Mutating a minibinder against an aminomethyltransferase folate-binding domain-containing protein

The target is a bacterial aminomethyltransferase folate-binding domain-containing protein: MPTTRKSPIVHLVAAAPALVQAALHHPVDMVKLGAKGPRLVEWAEQHALALPERIYDTRPVGADGVLARVGTGELILECQPEDELWVRLNAALEAAEAGVYRVEQQSVTLVVQGDDAEGILAQACAVDLAREPVGRMVYTQVAGVACGVLPCGEDGQRAYRLWVDYSLAAYLWDALAAIAADITCAKTPD

The starting binder is: NELLEAVERLRDENREAWRAFEKERRKKKDDDEDEEEAIRIRQELVAMRIAIHILLRVLRRQQ

Predicted complex (target, then binder):
Amino acid sequence: MPTTRKSPIVHLVAAAPALVQAALHHPVDMVKLGAKGPRLVEWAEQHALALPERIYDTRPVGADGVLARVGTGELILECQPEDELWVRLNAALEAAEAGVYRVEQQSVTLVVQGDDAEGILAQACAVDLAREPVGRMVYTQVAGVACGVLPCGEDGQRAYRLWVDYSLAAYLWDALAAIAADITCAKTPD
Amino acid sequence: NELLEAVERLRDENREAWRAFEKERRKKKDDDEDEEEAIRIRQELVAMRIAIHILLRVLRRQQ
């Protein structure tokens, strides 16, 4: 069933300076599920699911959601709980068809956004995320911890969605918030 | 605490190094040799920032 697990970092977000909160967003009202198995592609077709064609491709789901293909027979969905796709995929997984299995998602979502998003991530990630295409997942380390990273948005207004294990979310928030504070609060003489 | 103060100085130096790196990159748009050196410098700055952050987190928990 859907997770009601409380966010480990909402208190850290609430306590952060306003400039940090503008650069680092933590959506709490979205739900996640994963599905994996040797019959995933056939299952997706049977349930009218438009599965991304290549591994690491994604497609948008509603205003703020995403469907990611993270393996040959593996997907992750994050979206609003009222989204029609969420309802349909949950029902399909409850049918317990052979060859496709639910995978619990134990991750927290952070979004690095605003004019300083690339500057913040440049100090935390060895991969040049600004050069990665919008809509493709990158699995790499951010601040030394494993993350899924999804560049989103448009040129000049890119945001970066990060998925990080629940147990590492507070560490990652603190690391990114420190960088954001350094960049967004400082006036830098030339 | 002498160690904490030393790590805080490293943090300040890393901040200044980042500012200098960003200023230099804005001035130059550049040949392949400059690009490779910039990549190496950035990776060093990233590794240092991560190490400094972890050390501060550990040392401040001991306070």

All structures and binding effects described here are computed predictions, not measurements.

What happens when the binder's first helix receives p.Arg11Trp? The candidate ranks worse than the start. Arg11 has no steady contact, whereas tryptophan lies against the target's Ala178, Ile179 and Asp182 and hydrogen-bonds to Asp182. However, binder Asp12 now sits near target Asp182, and binder Arg25 near target Arg131, so repulsion between like charges may offset the gain.

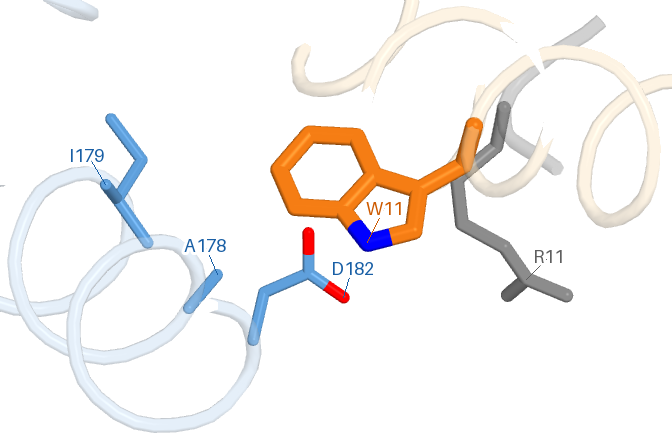
The site of p.Arg11Trp beside Ala178, Ile179 and Asp182, with the old side chain gray, the new one orange and target residues blue. Dashes in these pictures mark polar contacts in a single prediction; the text follows the consensus of the predictions, so the two can differ.

How does p.Arg15Tyr in the first helix fare with p.Glu35Arg in the second? The modelled interface deteriorates. Position 15 trades a salt bridge with target Asp182 for packing against Gln123, and position 35 loses its bridge to target Arg131. Binder Arg11 takes over at Asp182, but Arg42 loses hydrogen bonds to the target backbone. Disrupted charge pairing is a plausible cause, though neither mutation can be singled out.

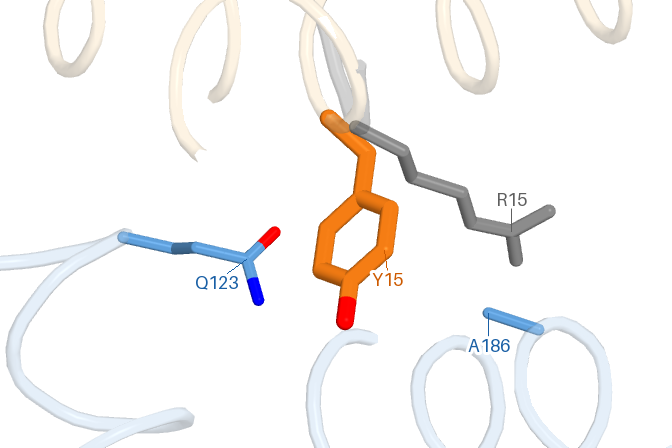
The site of p.Arg15Tyr near target Gln123 and Ala186, with the old binder laid onto the new pose.

What about p.Glu35Gln with p.Arg49Leu, both in the second helix? This candidate ranks far worse, with no reliable placement on the target. In the start, Arg49 hydrogen-bonds to target Gln123, rests on Ile179 and pairs with Asp182. Leucine cannot make those polar links, and neutral glutamine cannot form a salt bridge with target Arg131. Either loss could matter.

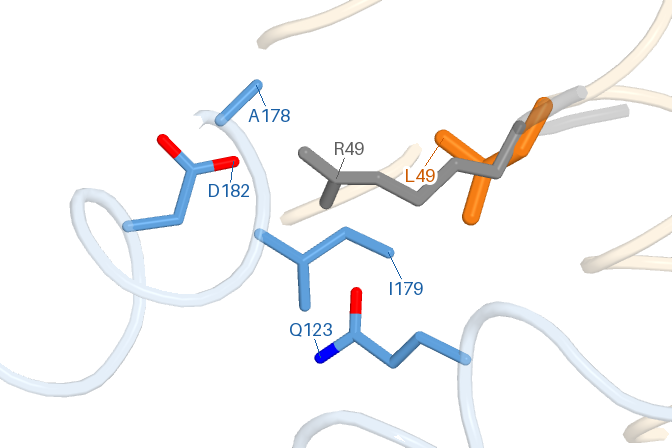
The p.Arg49Leu side chain in the earlier pose, near target Gln123, Ile179 and Asp182.

Where does p.Arg42His, in the second helix, leave the design? It ranks better and becomes the running best. Arginine hydrogen-bonds to the target backbone at Ala122, Cys125 and Ala126. Histidine keeps the bonds to Ala122 and Cys125 and still leans on Ala126, while binder Trp18 gains contact with Ala122. A compact donor evidently can serve here, although the contacts do not clearly explain the gain.

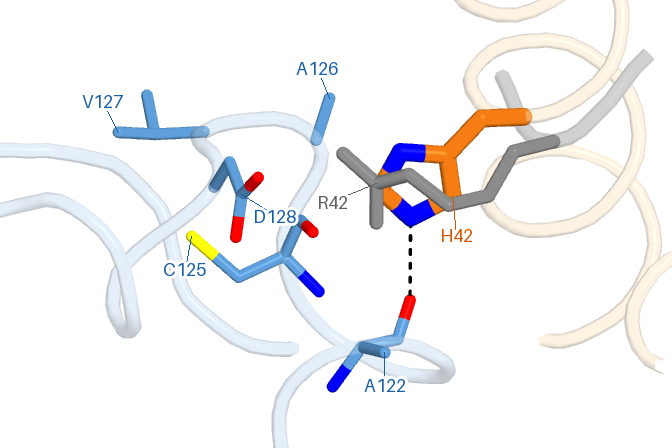
The site of p.Arg42His beside target Ala122, Cys125 and Ala126.

What follows from p.Arg19Ile in the first helix and p.Arg49Pro in the second? The modelled interface deteriorates sharply, and the binder's position becomes uncertain. Arg19 only grazes target Ala186, so suspicion falls on position 49. Proline there cannot reproduce arginine's bonds to target Gln123 and Asp182, and it tends to distort a helix.

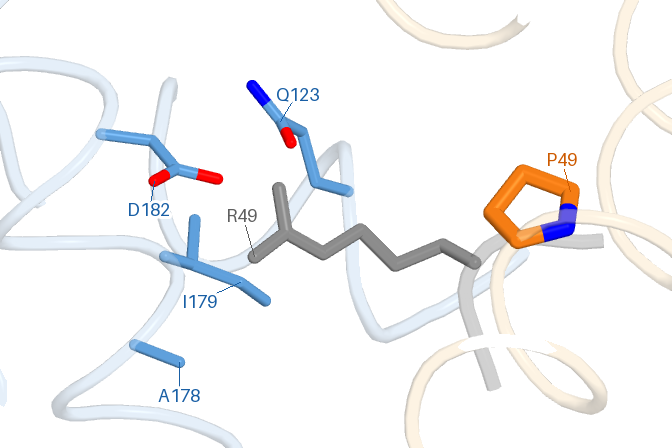
The p.Arg49Pro side chain in the earlier pose, near target Gln123, Ile179 and Asp182.

How does the second helix respond to p.Ile54Val? The ranking is essentially unchanged, and the running best keeps Ile54. Both branched, nonpolar side chains touch target Tyr171, which suggests that isoleucine's extra carbon contributes little.

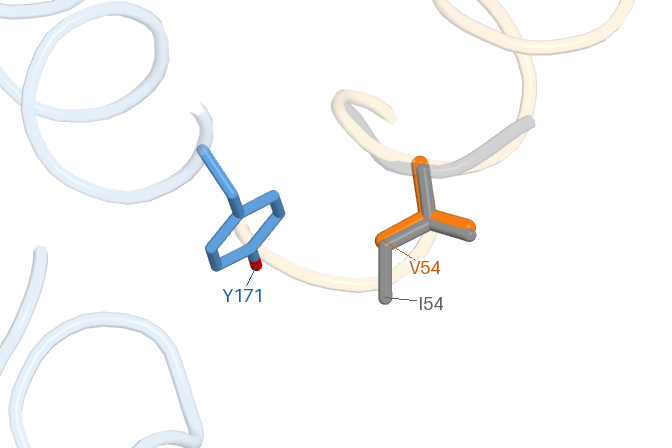
The site of p.Ile54Val beside target Tyr171.

And p.Arg49Lys with p.His53Ile, one turn apart on the second helix? The modelled interface improves, and both mutations join the running best. Lysine preserves arginine's links to target Gln123, Ile179 and Asp182 and adds packing against Gln123. Position 53 shifts from target Tyr171, Asp174 and Ala175 to Ala175 and Ile179, a nonpolar patch that should suit isoleucine. Binder Ile50 also reaches target Gly144, while Trp18 leaves Ala122. The credit belongs to the pair.

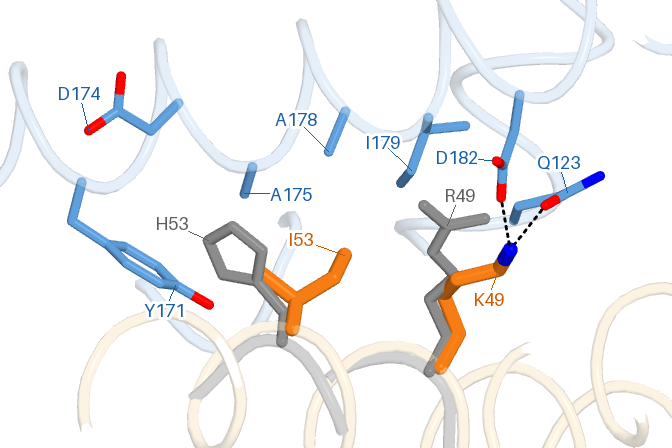
The sites of p.Arg49Lys and p.His53Ile near target Gln123, Ala175, Ile179 and Asp182.

What does p.Trp18Phe do in the first helix? The candidate ranks far worse. Phenylalanine touches target Gln123 just as tryptophan does, and binder Lys29 comes near the similarly charged target Arg131. The smaller ring may give less support in this design, but the contacts hardly account for so large a drop.

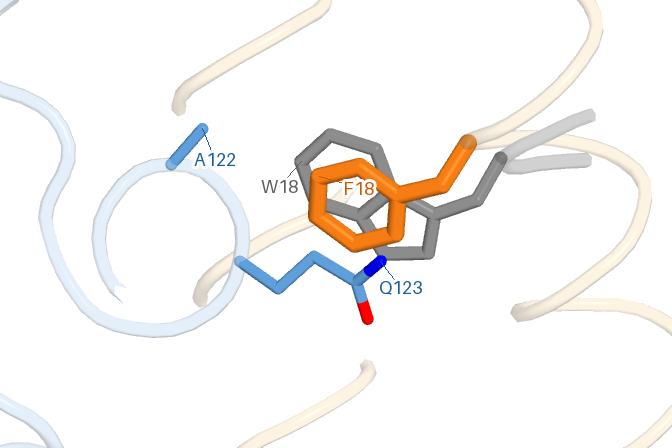
The site of p.Trp18Phe beside target Ala122 and Gln123.

Suppose p.Trp18Phe is combined with p.Glu22Gln, a turn further along? Again the result ranks far worse than the running best, now without a dependable pose. Trp18 normally rests on target Gln123, which Glu22 merely brushes. Since phenylalanine alone causes a large drop here, glutamine need not be responsible, but it offers no rescue.

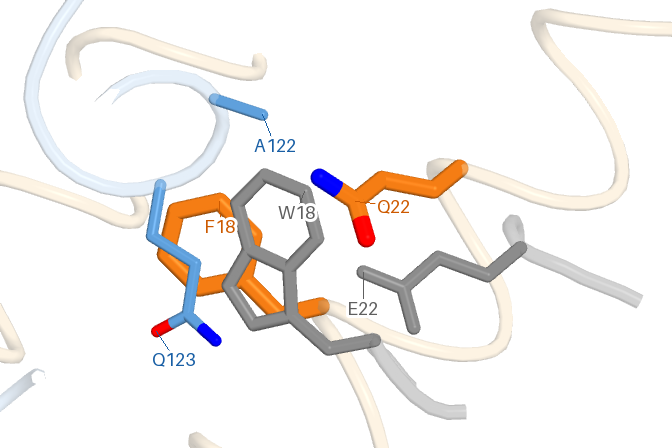
The sites of p.Trp18Phe and p.Glu22Gln near target Ala122 and Gln123.

What if p.His42Arg restores the original residue in the second helix? The candidate ranks about the same, so His42 stays. In the running best, histidine bonds to the backbone of target Ala122; arginine adds bonds to Cys125 and Ala126, and both lean on Ala126. Extra hydrogen bonds bring no clear gain, and histidine's earlier advantage seems to depend on the surrounding sequence.

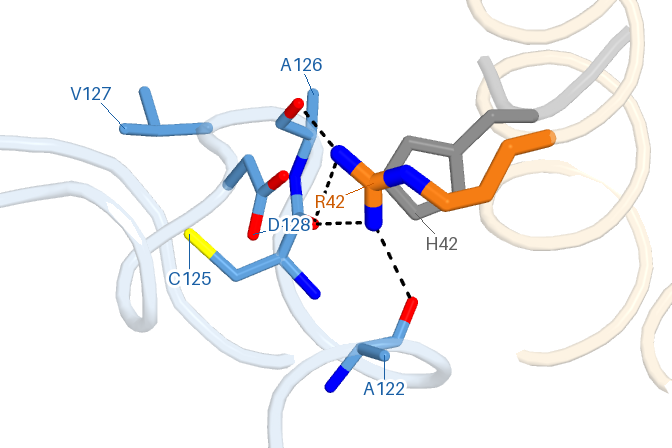
The site of p.His42Arg beside target Ala122, Cys125 and Ala126.

What comes of p.Ala6Glu, near the start of the first helix? The modelled interface deteriorates greatly. Neither residue makes steady contact with the target, yet the pose shifts and binder Ile50 loses target Gly144. The effect is presumably indirect, and the contacts leave its cause unexplained.

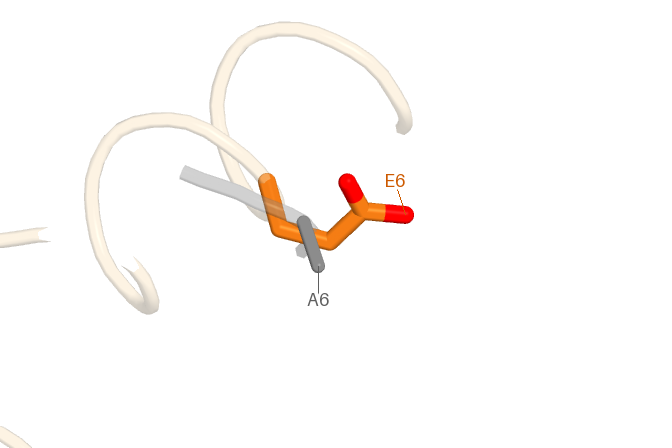
The site of p.Ala6Glu, with the old binder laid onto the new pose and no target residue close enough to draw.

How does p.Glu22Leu fare in the first helix? It ranks worse. Where glutamate skims target Gln123, leucine settles against Ala122, and the pose moves. Binder Arg25 and Ile39 gain contacts with target Ala126, and His42 with Cys125, but Val46 loses its packing against Gln123 and Cys125, as does Lys49 against Gln123. The new contacts seem to come at the expense of the middle of the interface.

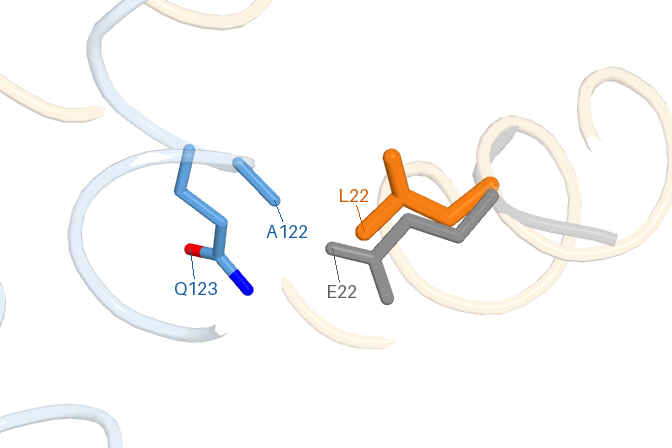
The site of p.Glu22Leu near target Ala122 and Gln123, with the old binder laid onto the new pose.

What results from p.Lys49Leu with p.Arg57Lys in the second helix? The candidate ranks far worse and cannot be placed with confidence. Leucine lacks the charged tip that links Lys49 to target Gln123 and Asp182. Lysine at 57 keeps its charge but lacks the flat end group of arginine, a residue that lies against target Tyr171 and pairs with Asp174. Position 49 is again suspect, though it never changes alone.

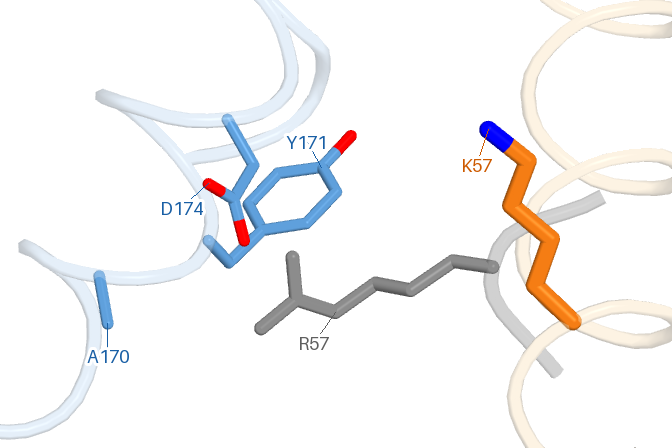
The p.Arg57Lys side chain in the earlier pose, near target Ala170, Tyr171 and Asp174.

And p.Trp18Ser in the first helix? The modelled interface deteriorates severely, leaving no trustworthy pose. Serine is probably too small to replace the broad ring that covers target Gln123.

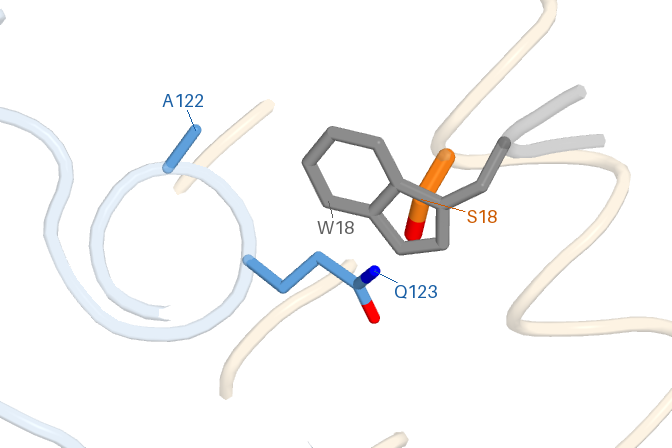
The site of p.Trp18Ser beside target Ala122 and Gln123.

What does p.Arg11Trp do in a binder now carrying His42, Lys49 and Ile53? This time it ranks better and enters the running best. Tryptophan again replaces an unengaged arginine, covering target Ala178, Ile179 and Asp182 and hydrogen-bonding to Asp182. Binder Trp18 regains target Ala122, although Lys49 loses its salt bridge to Asp182. Binder Asp12 does not newly approach Asp182 as it did before, which may help explain why the same contacts now pay off.

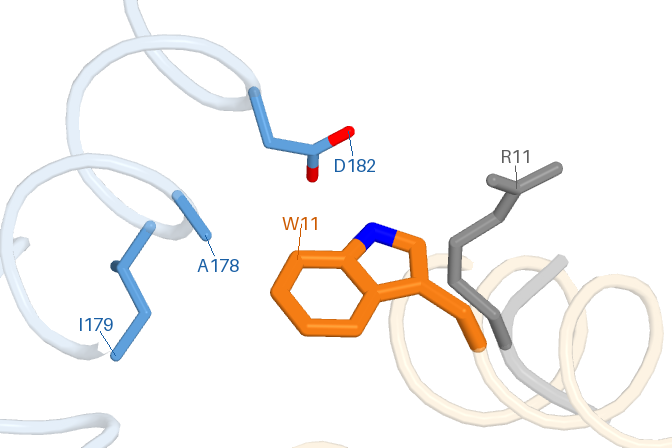
The site of p.Arg11Trp beside target Ala178, Ile179 and Asp182.

With Trp11 in place, what becomes of p.Trp18Phe? The ranking holds about level, and Trp18 is retained. Phenylalanine keeps target Gln123 but gives up Ala122, while binder Val46 loses Gln123 and Ile54 loses Tyr171. Trp11 may anchor the first helix well enough to make the smaller ring tolerable.

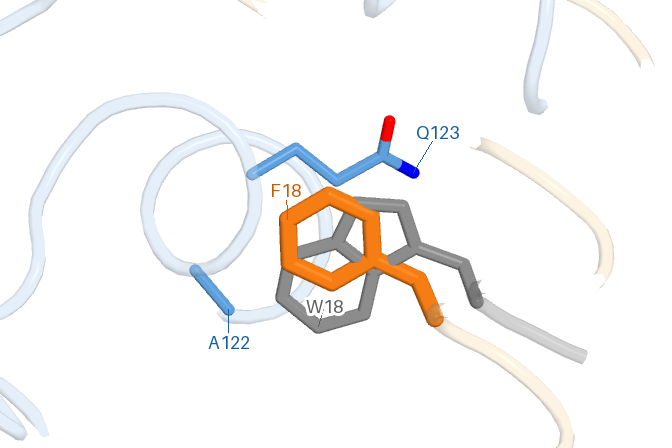
The site of p.Trp18Phe beside target Ala122 and Gln123.

How do p.His42Arg and p.Leu59Val fare together in the second helix? The modelled interface deteriorates. Arginine adds a backbone bond to target Ala126 but stops packing against it, and neither residue at 59 steadily touches the target. Binder Glu35 loses its bridge to target Arg131, and Ile54 slips off Tyr171. These losses may explain the drop, but cannot be assigned to either mutation.

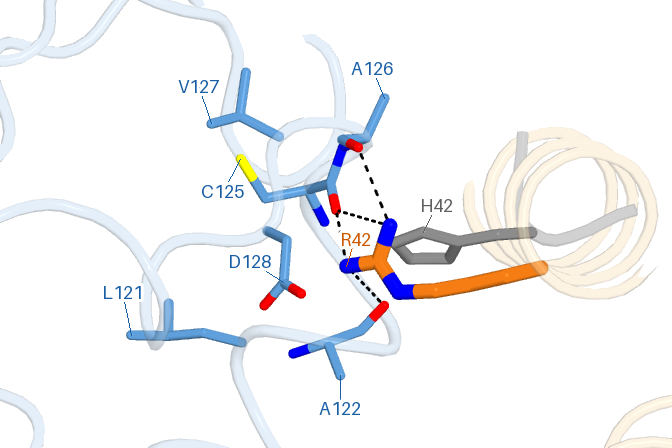
The site of p.His42Arg beside target Ala122, Cys125 and Ala126.

The best design overall carries p.Arg11Trp, p.Arg42His, p.Arg49Lys and p.His53Ile, ranks far better than the start and has a confidently predicted interface: NELLEAVERLWDENREAWRAFEKERRKKKDDDEDEEEAIRIHQELVAMKIAIIILLRVLRRQQ

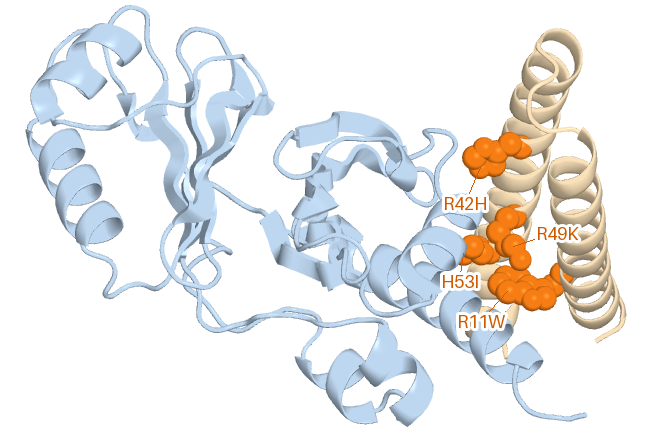
The final complex, with the target pale blue, the binder pale orange and side chains that differ from the start shown as orange spheres.

So what does this target want from a binder? The predictions favor nonpolar packing bordered by complementary charges. On the second helix, Val46, Ile50, Ile53 and isoleucine or valine at 54 cover the target around Ala124, Ala143, Tyr171, Ala175 and Ile179. Position 42 suits a donor to the target backbone, with histidine matching or beating arginine. Position 49 appears to need a long, positive side chain that reaches target Gln123. Binder Arg15, Glu35 and Arg57 pair with target Asp182, Arg131 and Asp174, respectively.

On the first helix, the predictions favor a large aromatic at 18, most dependably tryptophan, and tryptophan at 11 once His42, Lys49 and Ile53 are present. They disfavor serine at 18, glutamate at 6 and leucine at 22, the last two of which shift the pose. Leucine or proline at 49 and removal of the salt bridges also look best avoided, although that evidence comes only from paired mutations.